The starting design is a 115-residue nanobody that finds no reliable position on its target, a DUF4783 domain-containing protein from the Bacteroidota/Chlorobiota group. All structures and outcomes here are computed predictions, and none comes from an experiment.

Starting design: QLQLVESGGGLVQAGGSMRLSCAASRNIADDYVGWHRQAPGKQRELVAKISSTFISYADSVKGRFTISRDNTKNTVYLQMNSLKVEDTAVYYCAAIDWDTFALYWGQGTQVTVSS

Target: MLKHLLILFFILFCKQINDLESIIESFDIMNSDKIVNFFDNKTQLNIEGNLYQENNYKSSLILDNFFNDNDISSFNIIHKGDSEDKLIYLLGEYLSSDKIYKILIFVEESDKELKIKEIKIDQRQ

Residues are numbered sequentially along each chain, with no antibody scheme. Every change is to the binder.

What does L103F, in CDR3, do for this design? It is expected to help, and the variant becomes the current lead. The nanobody now settles into place, with its new ring against target H79 and Y89. A broad aromatic surface plausibly suits those ring-bearing neighbors.

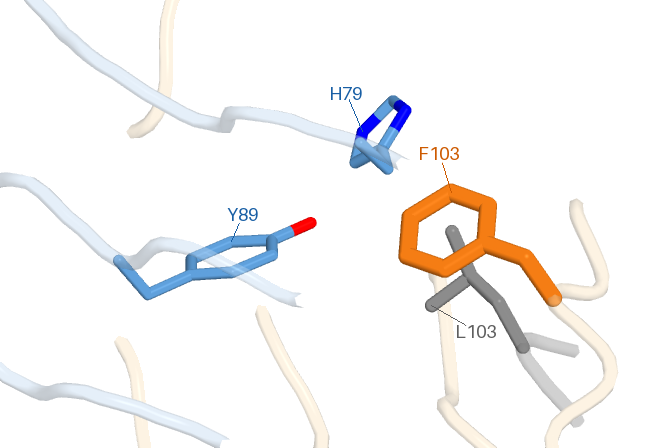
L103F beside target H79 and Y89, with the old side chain gray, the new one orange and target residues blue. The close-ups each come from a single predicted structure, whose polar contacts are dashed; the discussion ignores those that don't recur across predictions.

How does S56Q fare in CDR2? It is predicted to be very damaging, so the lead stands. Serine hydrogen-bonds to target E108, whereas glutamine leaves the binder's placement uncertain. Both are polar, but the longer side chain may not fit the same geometry.

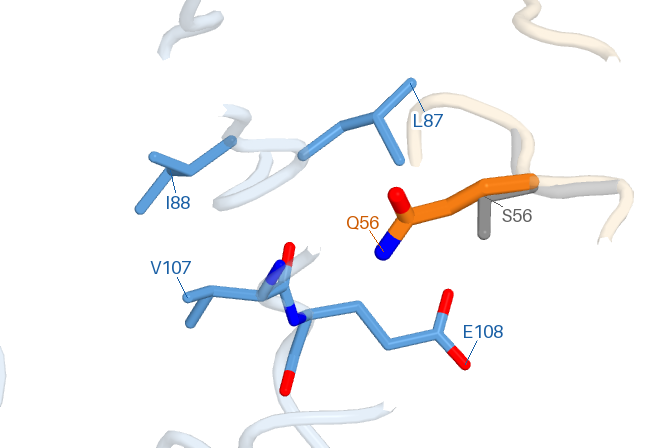
S56Q, overlaid on the earlier design's pose, near target L87, I88, V107 and E108.

What about W98V/F101L/A102E, all in CDR3? This variant is predicted to bind far worse and is dropped. In the lead, W98 lies across target K102, I103, L104 and K120 and hydrogen-bonds to target D122. Binder F101 meets a patch including target L91, while A102 has no lasting partner. The variant lacks a definite pose, and shrinking both aromatics may sacrifice too much packing.

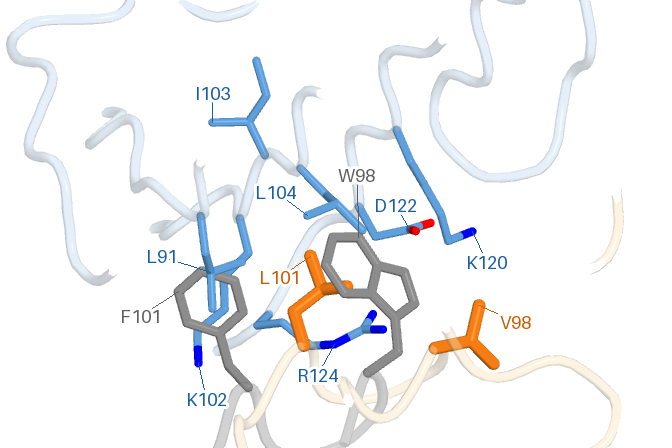
F101L and W98V among target residues including L91, K102, L104 and D122.

And if K49L, in CDR2, accompanies W98V/A102E? The combination is predicted to be advantageous and becomes the current lead. Leucine gives up lysine's hydrogen bond to the target's I88 backbone but stays against target F106. V98 retains only target K120, and E102 finds no regular partner. Meanwhile binder F101 takes up target I103 and L104, and binder D59 gains a salt bridge to target K86. F101 may be covering for the missing tryptophan, though no single change can be credited.

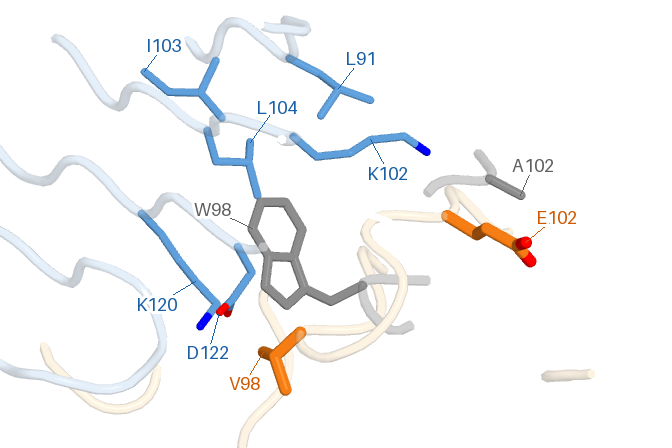
W98V and A102E with target residues including K102, I103, L104 and K120.

Where does L49D/Y57T/V98I, spanning CDR2 and CDR3, take us? It is expected to hurt badly and is set aside. The lead's L49 rests on target F106, its Y57 grazes target L87 and E108, and its V98 meets target K120. The variant has no settled placement. A negative charge beside the nonpolar F106 ring is one plausible cause.

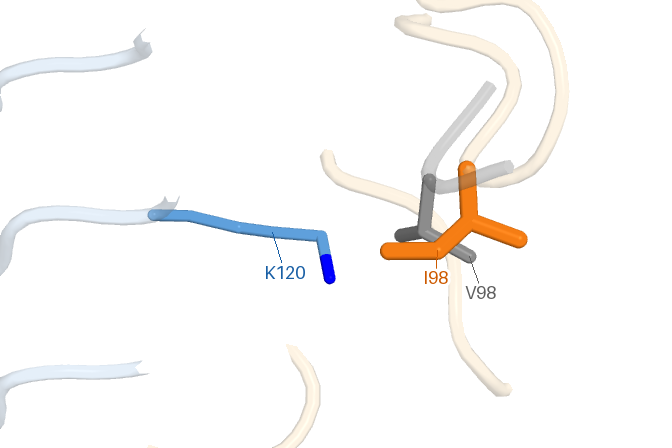
V98I, overlaid on the earlier design's pose, beside target K120.

What happens with F101E alone, in CDR3? Predicted binding is far worse, and phenylalanine stays. Its ring nestles among target L91, K102, I103, L104, K120 and D122, while glutamate yields no dependable pose. Despite the nearby lysines, burying a carboxylate among so much hydrocarbon is probably costly.

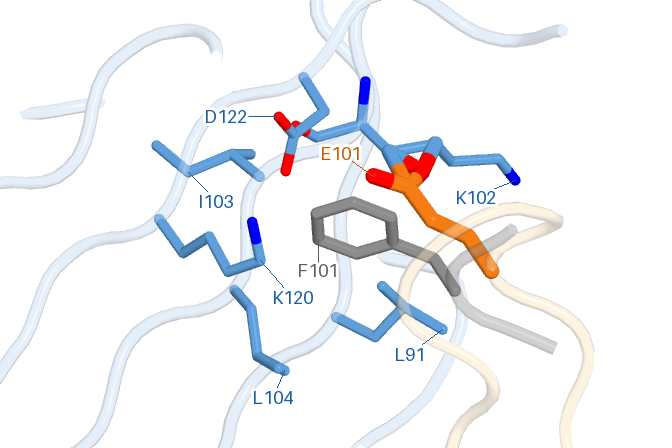
F101E amid target L91, K102, I103, L104, K120 and D122.

How about S51D/F54L/F103Y, across CDR2 and CDR3? This round is predicted to be severely damaging, and the lead holds. Beforehand, S51 skims target E118, F54 leans on target F106 and E118, and F103 meets target H79, Y89 and L91. Afterward, no clear pose emerges. Aspartate might be repelled by E118, but the other changes could matter as much.

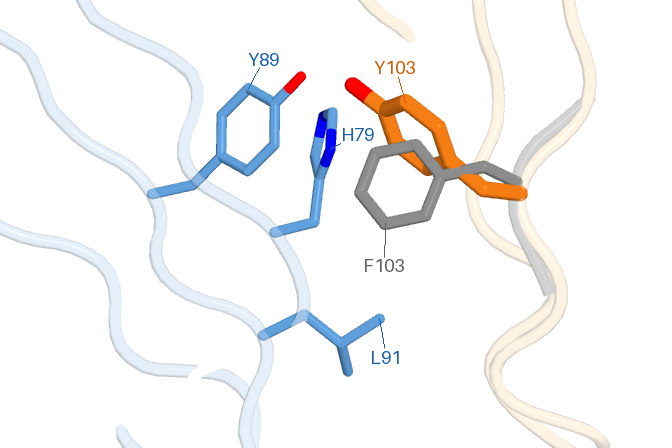
F103Y, overlaid on the earlier design's pose, with target H79, Y89 and L91.

What would you expect from F101V in CDR3? It is predicted to bind worse and is not kept. Valine still reaches target L91 and K102 but loses I103, L104, K120 and D122. Being hydrophobic seems insufficient here without the size to span the patch.

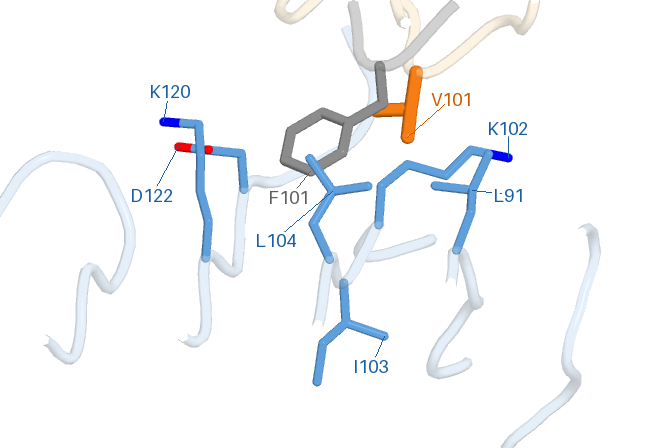
F101V with target residues including L91, K102, L104 and K120.

What if Y32R, in CDR1, joins V98S/F101I in CDR3? Together they are expected to hurt greatly, leaving the lead in place. Arginine turns tyrosine's hydrogen bond with target E118 into a salt bridge but loses target L104 and K120. S98 trades packing against target K120 for a backbone hydrogen bond, and I101 gains one to target K102 while releasing I103 and L104. The new polar links apparently cannot repay the lost packing.

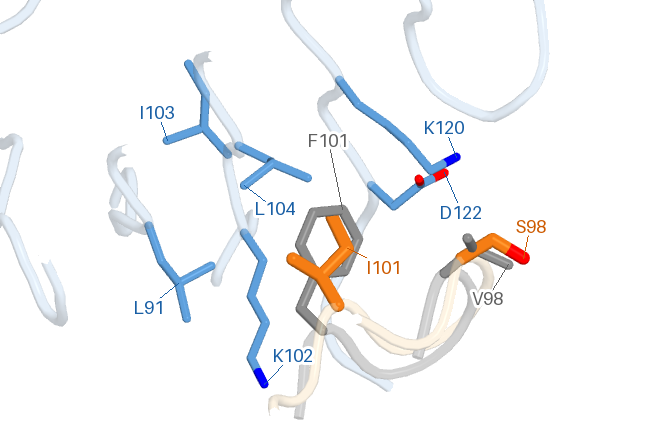
F101I and V98S near target residues including K102, I103, L104 and K120.

What comes of L49W/S56Y/A58N, all in CDR2? The trio is predicted to bind much worse and is dropped. In the lead, L49 touches target F106, S56 meets target L87 and hydrogen-bonds to E108, and A58 grazes target S83 and L87. The variant finds no firm position, perhaps because two bulky rings crowd this edge.

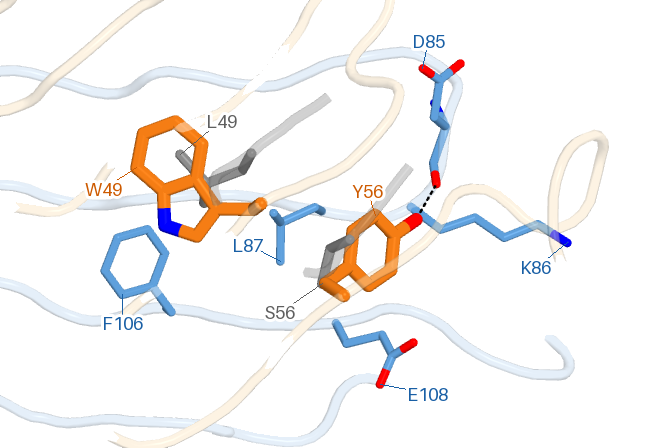
S56Y and L49W near target D85, K86, L87, F106 and E108.

How does CDR3 respond to V98F/E102D/F103L? The variant is predicted to bind far better and becomes the current lead. F98 lies against target K120, as valine did, and D102 remains without a stable partner. The restored L103 keeps target H79 but leaves Y89 and L91. Elsewhere, binder L49 gains target Y89, and binder L46 gains target G81. A ring may cover the lysine's hydrocarbon stem better, but these contacts do not fully explain so large a gain.

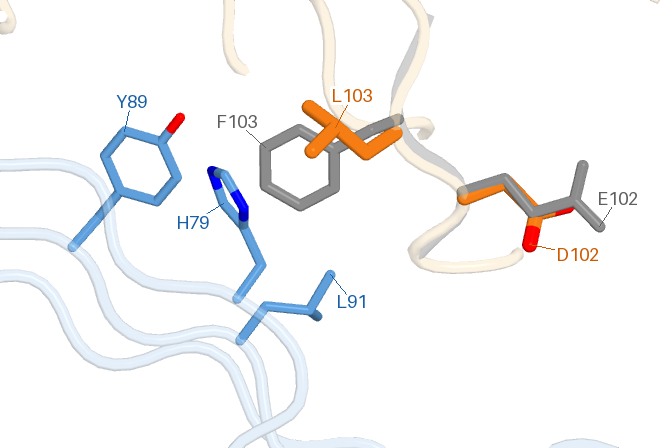
F103L and E102D with target H79, Y89 and L91.

What does Y32I do in CDR1? It is predicted to be highly damaging, so tyrosine remains. Isoleucine preserves contact with target L104 and F106 but loses K120 and the hydrogen bond to E118. This position appears to serve both the nonpolar patch and its charged edge.

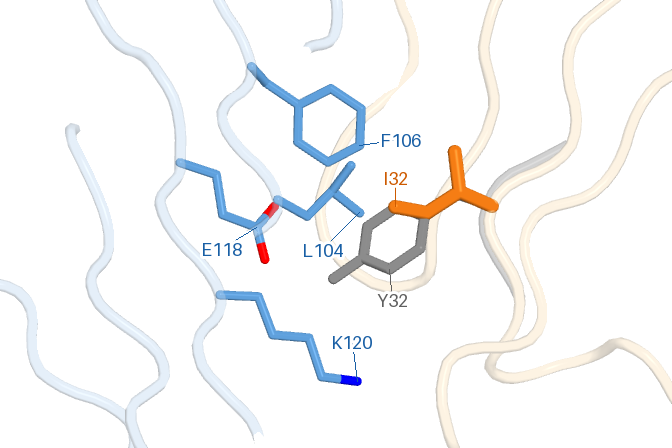
Y32I facing target L104, F106, E118 and K120.

And Y32H/T53Q/F98V, one change in each CDR? These are expected to hurt badly and are discarded. Histidine still hydrogen-bonds to target E118 but misses K120. Glutamine moves position 53's hydrogen bond from target E118 to Q44, and valine only brushes target K120 and D122. Thinner coverage of K120 may contribute.

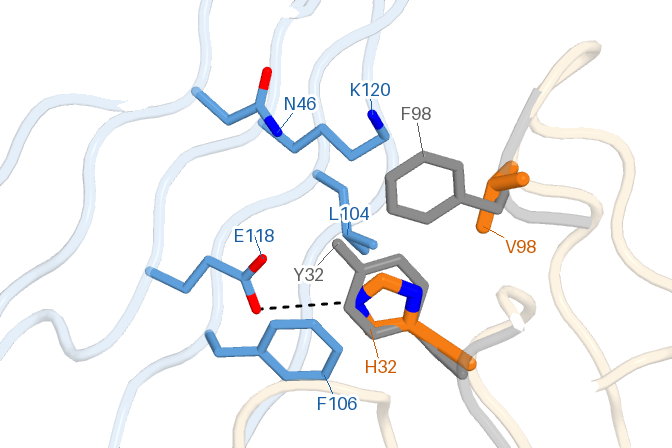
Y32H and F98V with target N46, L104, F106, E118 and K120.

How does F54Y/F98V/D99S, in CDR2 and CDR3, turn out? It is predicted to bind worse, and the lead stands. Y54 keeps target F106 and K117 but exchanges packing against E118 for a hydrogen bond to E108. V98 scarcely reaches target K120, and position 99 has no lasting contact either way. Either loss of packing could be responsible.

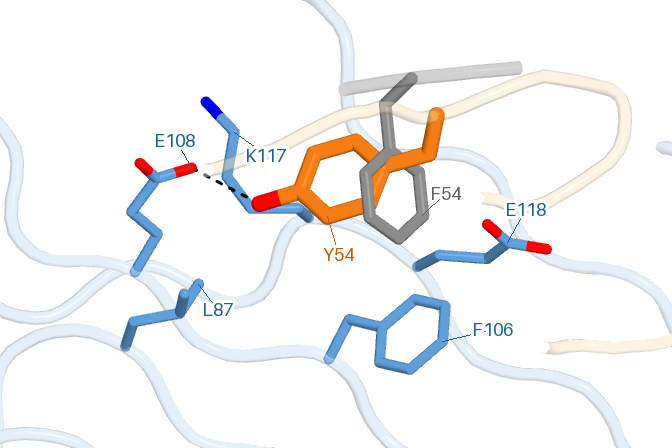
F54Y near target L87, F106, E108, K117 and E118.

What about Y57H/D99S/T100I, in those same loops? This round is expected to hurt severely and is not kept. Histidine skims target L87 and E108 just as tyrosine does, while a faint touch on target K102 passes from binder position 100 to 99. Such small shifts do not explain the result.

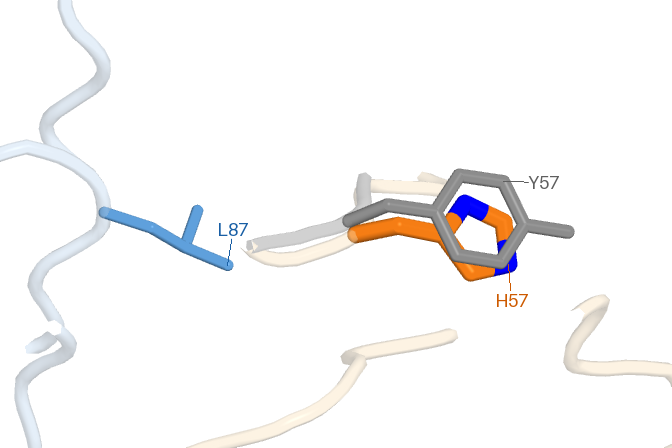
Y57H beside target L87.

What follows from S56I in CDR2? It is predicted to be damaging, so serine stays. Isoleucine leaves target L87 and E108 for I88 and K117. Binder L46 also shifts, giving up packing against target G81, D82 and L87 for contacts with S83 and I88. Losing the small side chain and its hydrogen bond to E108 seems to reseat this edge.

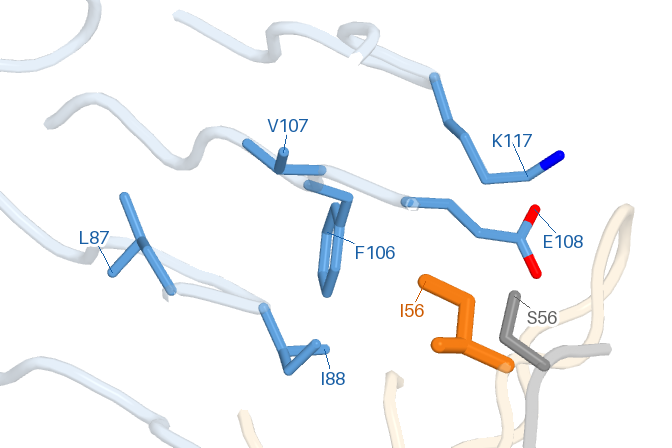
S56I among target residues including L87, I88, E108 and K117.

Where does Y32R/F54Y/F101I, across all three CDRs, leave us? It is predicted to be tolerated, about level with the current lead, which stays. R32 loses target F106 and K120 but keeps L104 and forms a salt bridge with E118, to which binder Y54 now hydrogen-bonds. I101 releases target L91 and D122 but this time holds I103 and L104, and binder D102 gains a salt bridge to target K102. Y32R and F101I fared much worse beside serine at 98, so their effect probably depends on their neighbors.

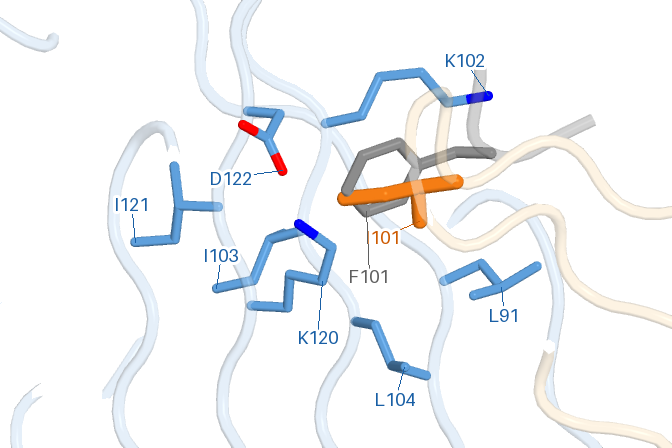
F101I with target residues including K102, I103, L104, K120 and I121.

And what of Y32F in CDR1? It is predicted to bind far worse and is set aside. Phenylalanine meets target Y89 and F106, losing tyrosine's contacts with L104, E118 and K120. Only a hydroxyl is removed, which suggests that its hydrogen bond to E118 positions the whole ring.

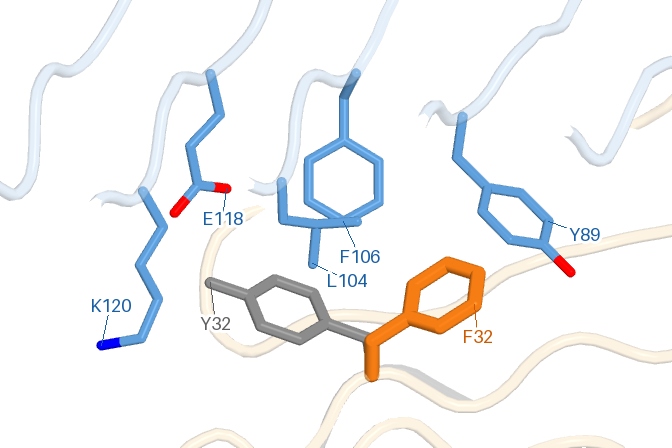
Y32F with target Y89, L104, F106, E118 and K120.

The best design overall carries K49L/W98F/A102D relative to the start, with leucine back at 103. It has a well-defined modelled interface and is predicted to bind far better than the starting nanobody.

Final design: QLQLVESGGGLVQAGGSMRLSCAASRNIADDYVGWHRQAPGKQRELVALISSTFISYADSVKGRFTISRDNTKNTVYLQMNSLKVEDTAVYYCAAIDFDTFDLYWGQGTQVTVSS

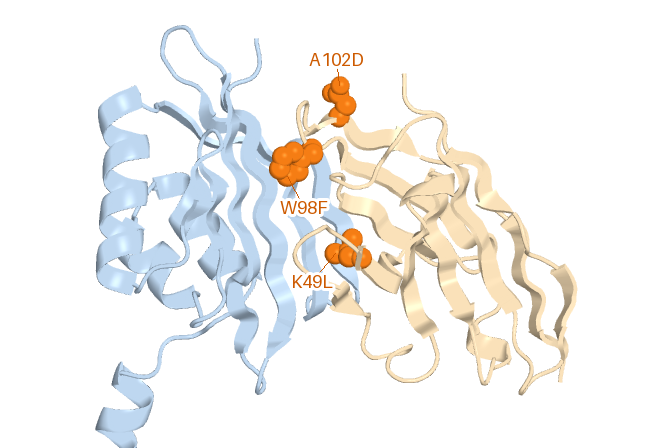
The final complex, with the target pale blue, the binder pale orange and side chains that differ from the start as orange spheres.

What, then, does this target want? The predictions favor nonpolar cover over its strands, around Y89, L91, L104 and F106, with polar partners for the charged rim. On the binder, that means a large hydrophobic residue at 101, preferably phenylalanine, supported by L46, L49, F54, I96 and F98. They favor tyrosine at 32, which both packs and hydrogen-bonds to target E118, and a small serine at 56 for target E108. Binder T53 and D59 add polar links to target E118 and K86, respectively. They disfavor a negative charge or a small side chain at 101, bulk at 56, and any residue at 32 that gives up the polar link to target E118.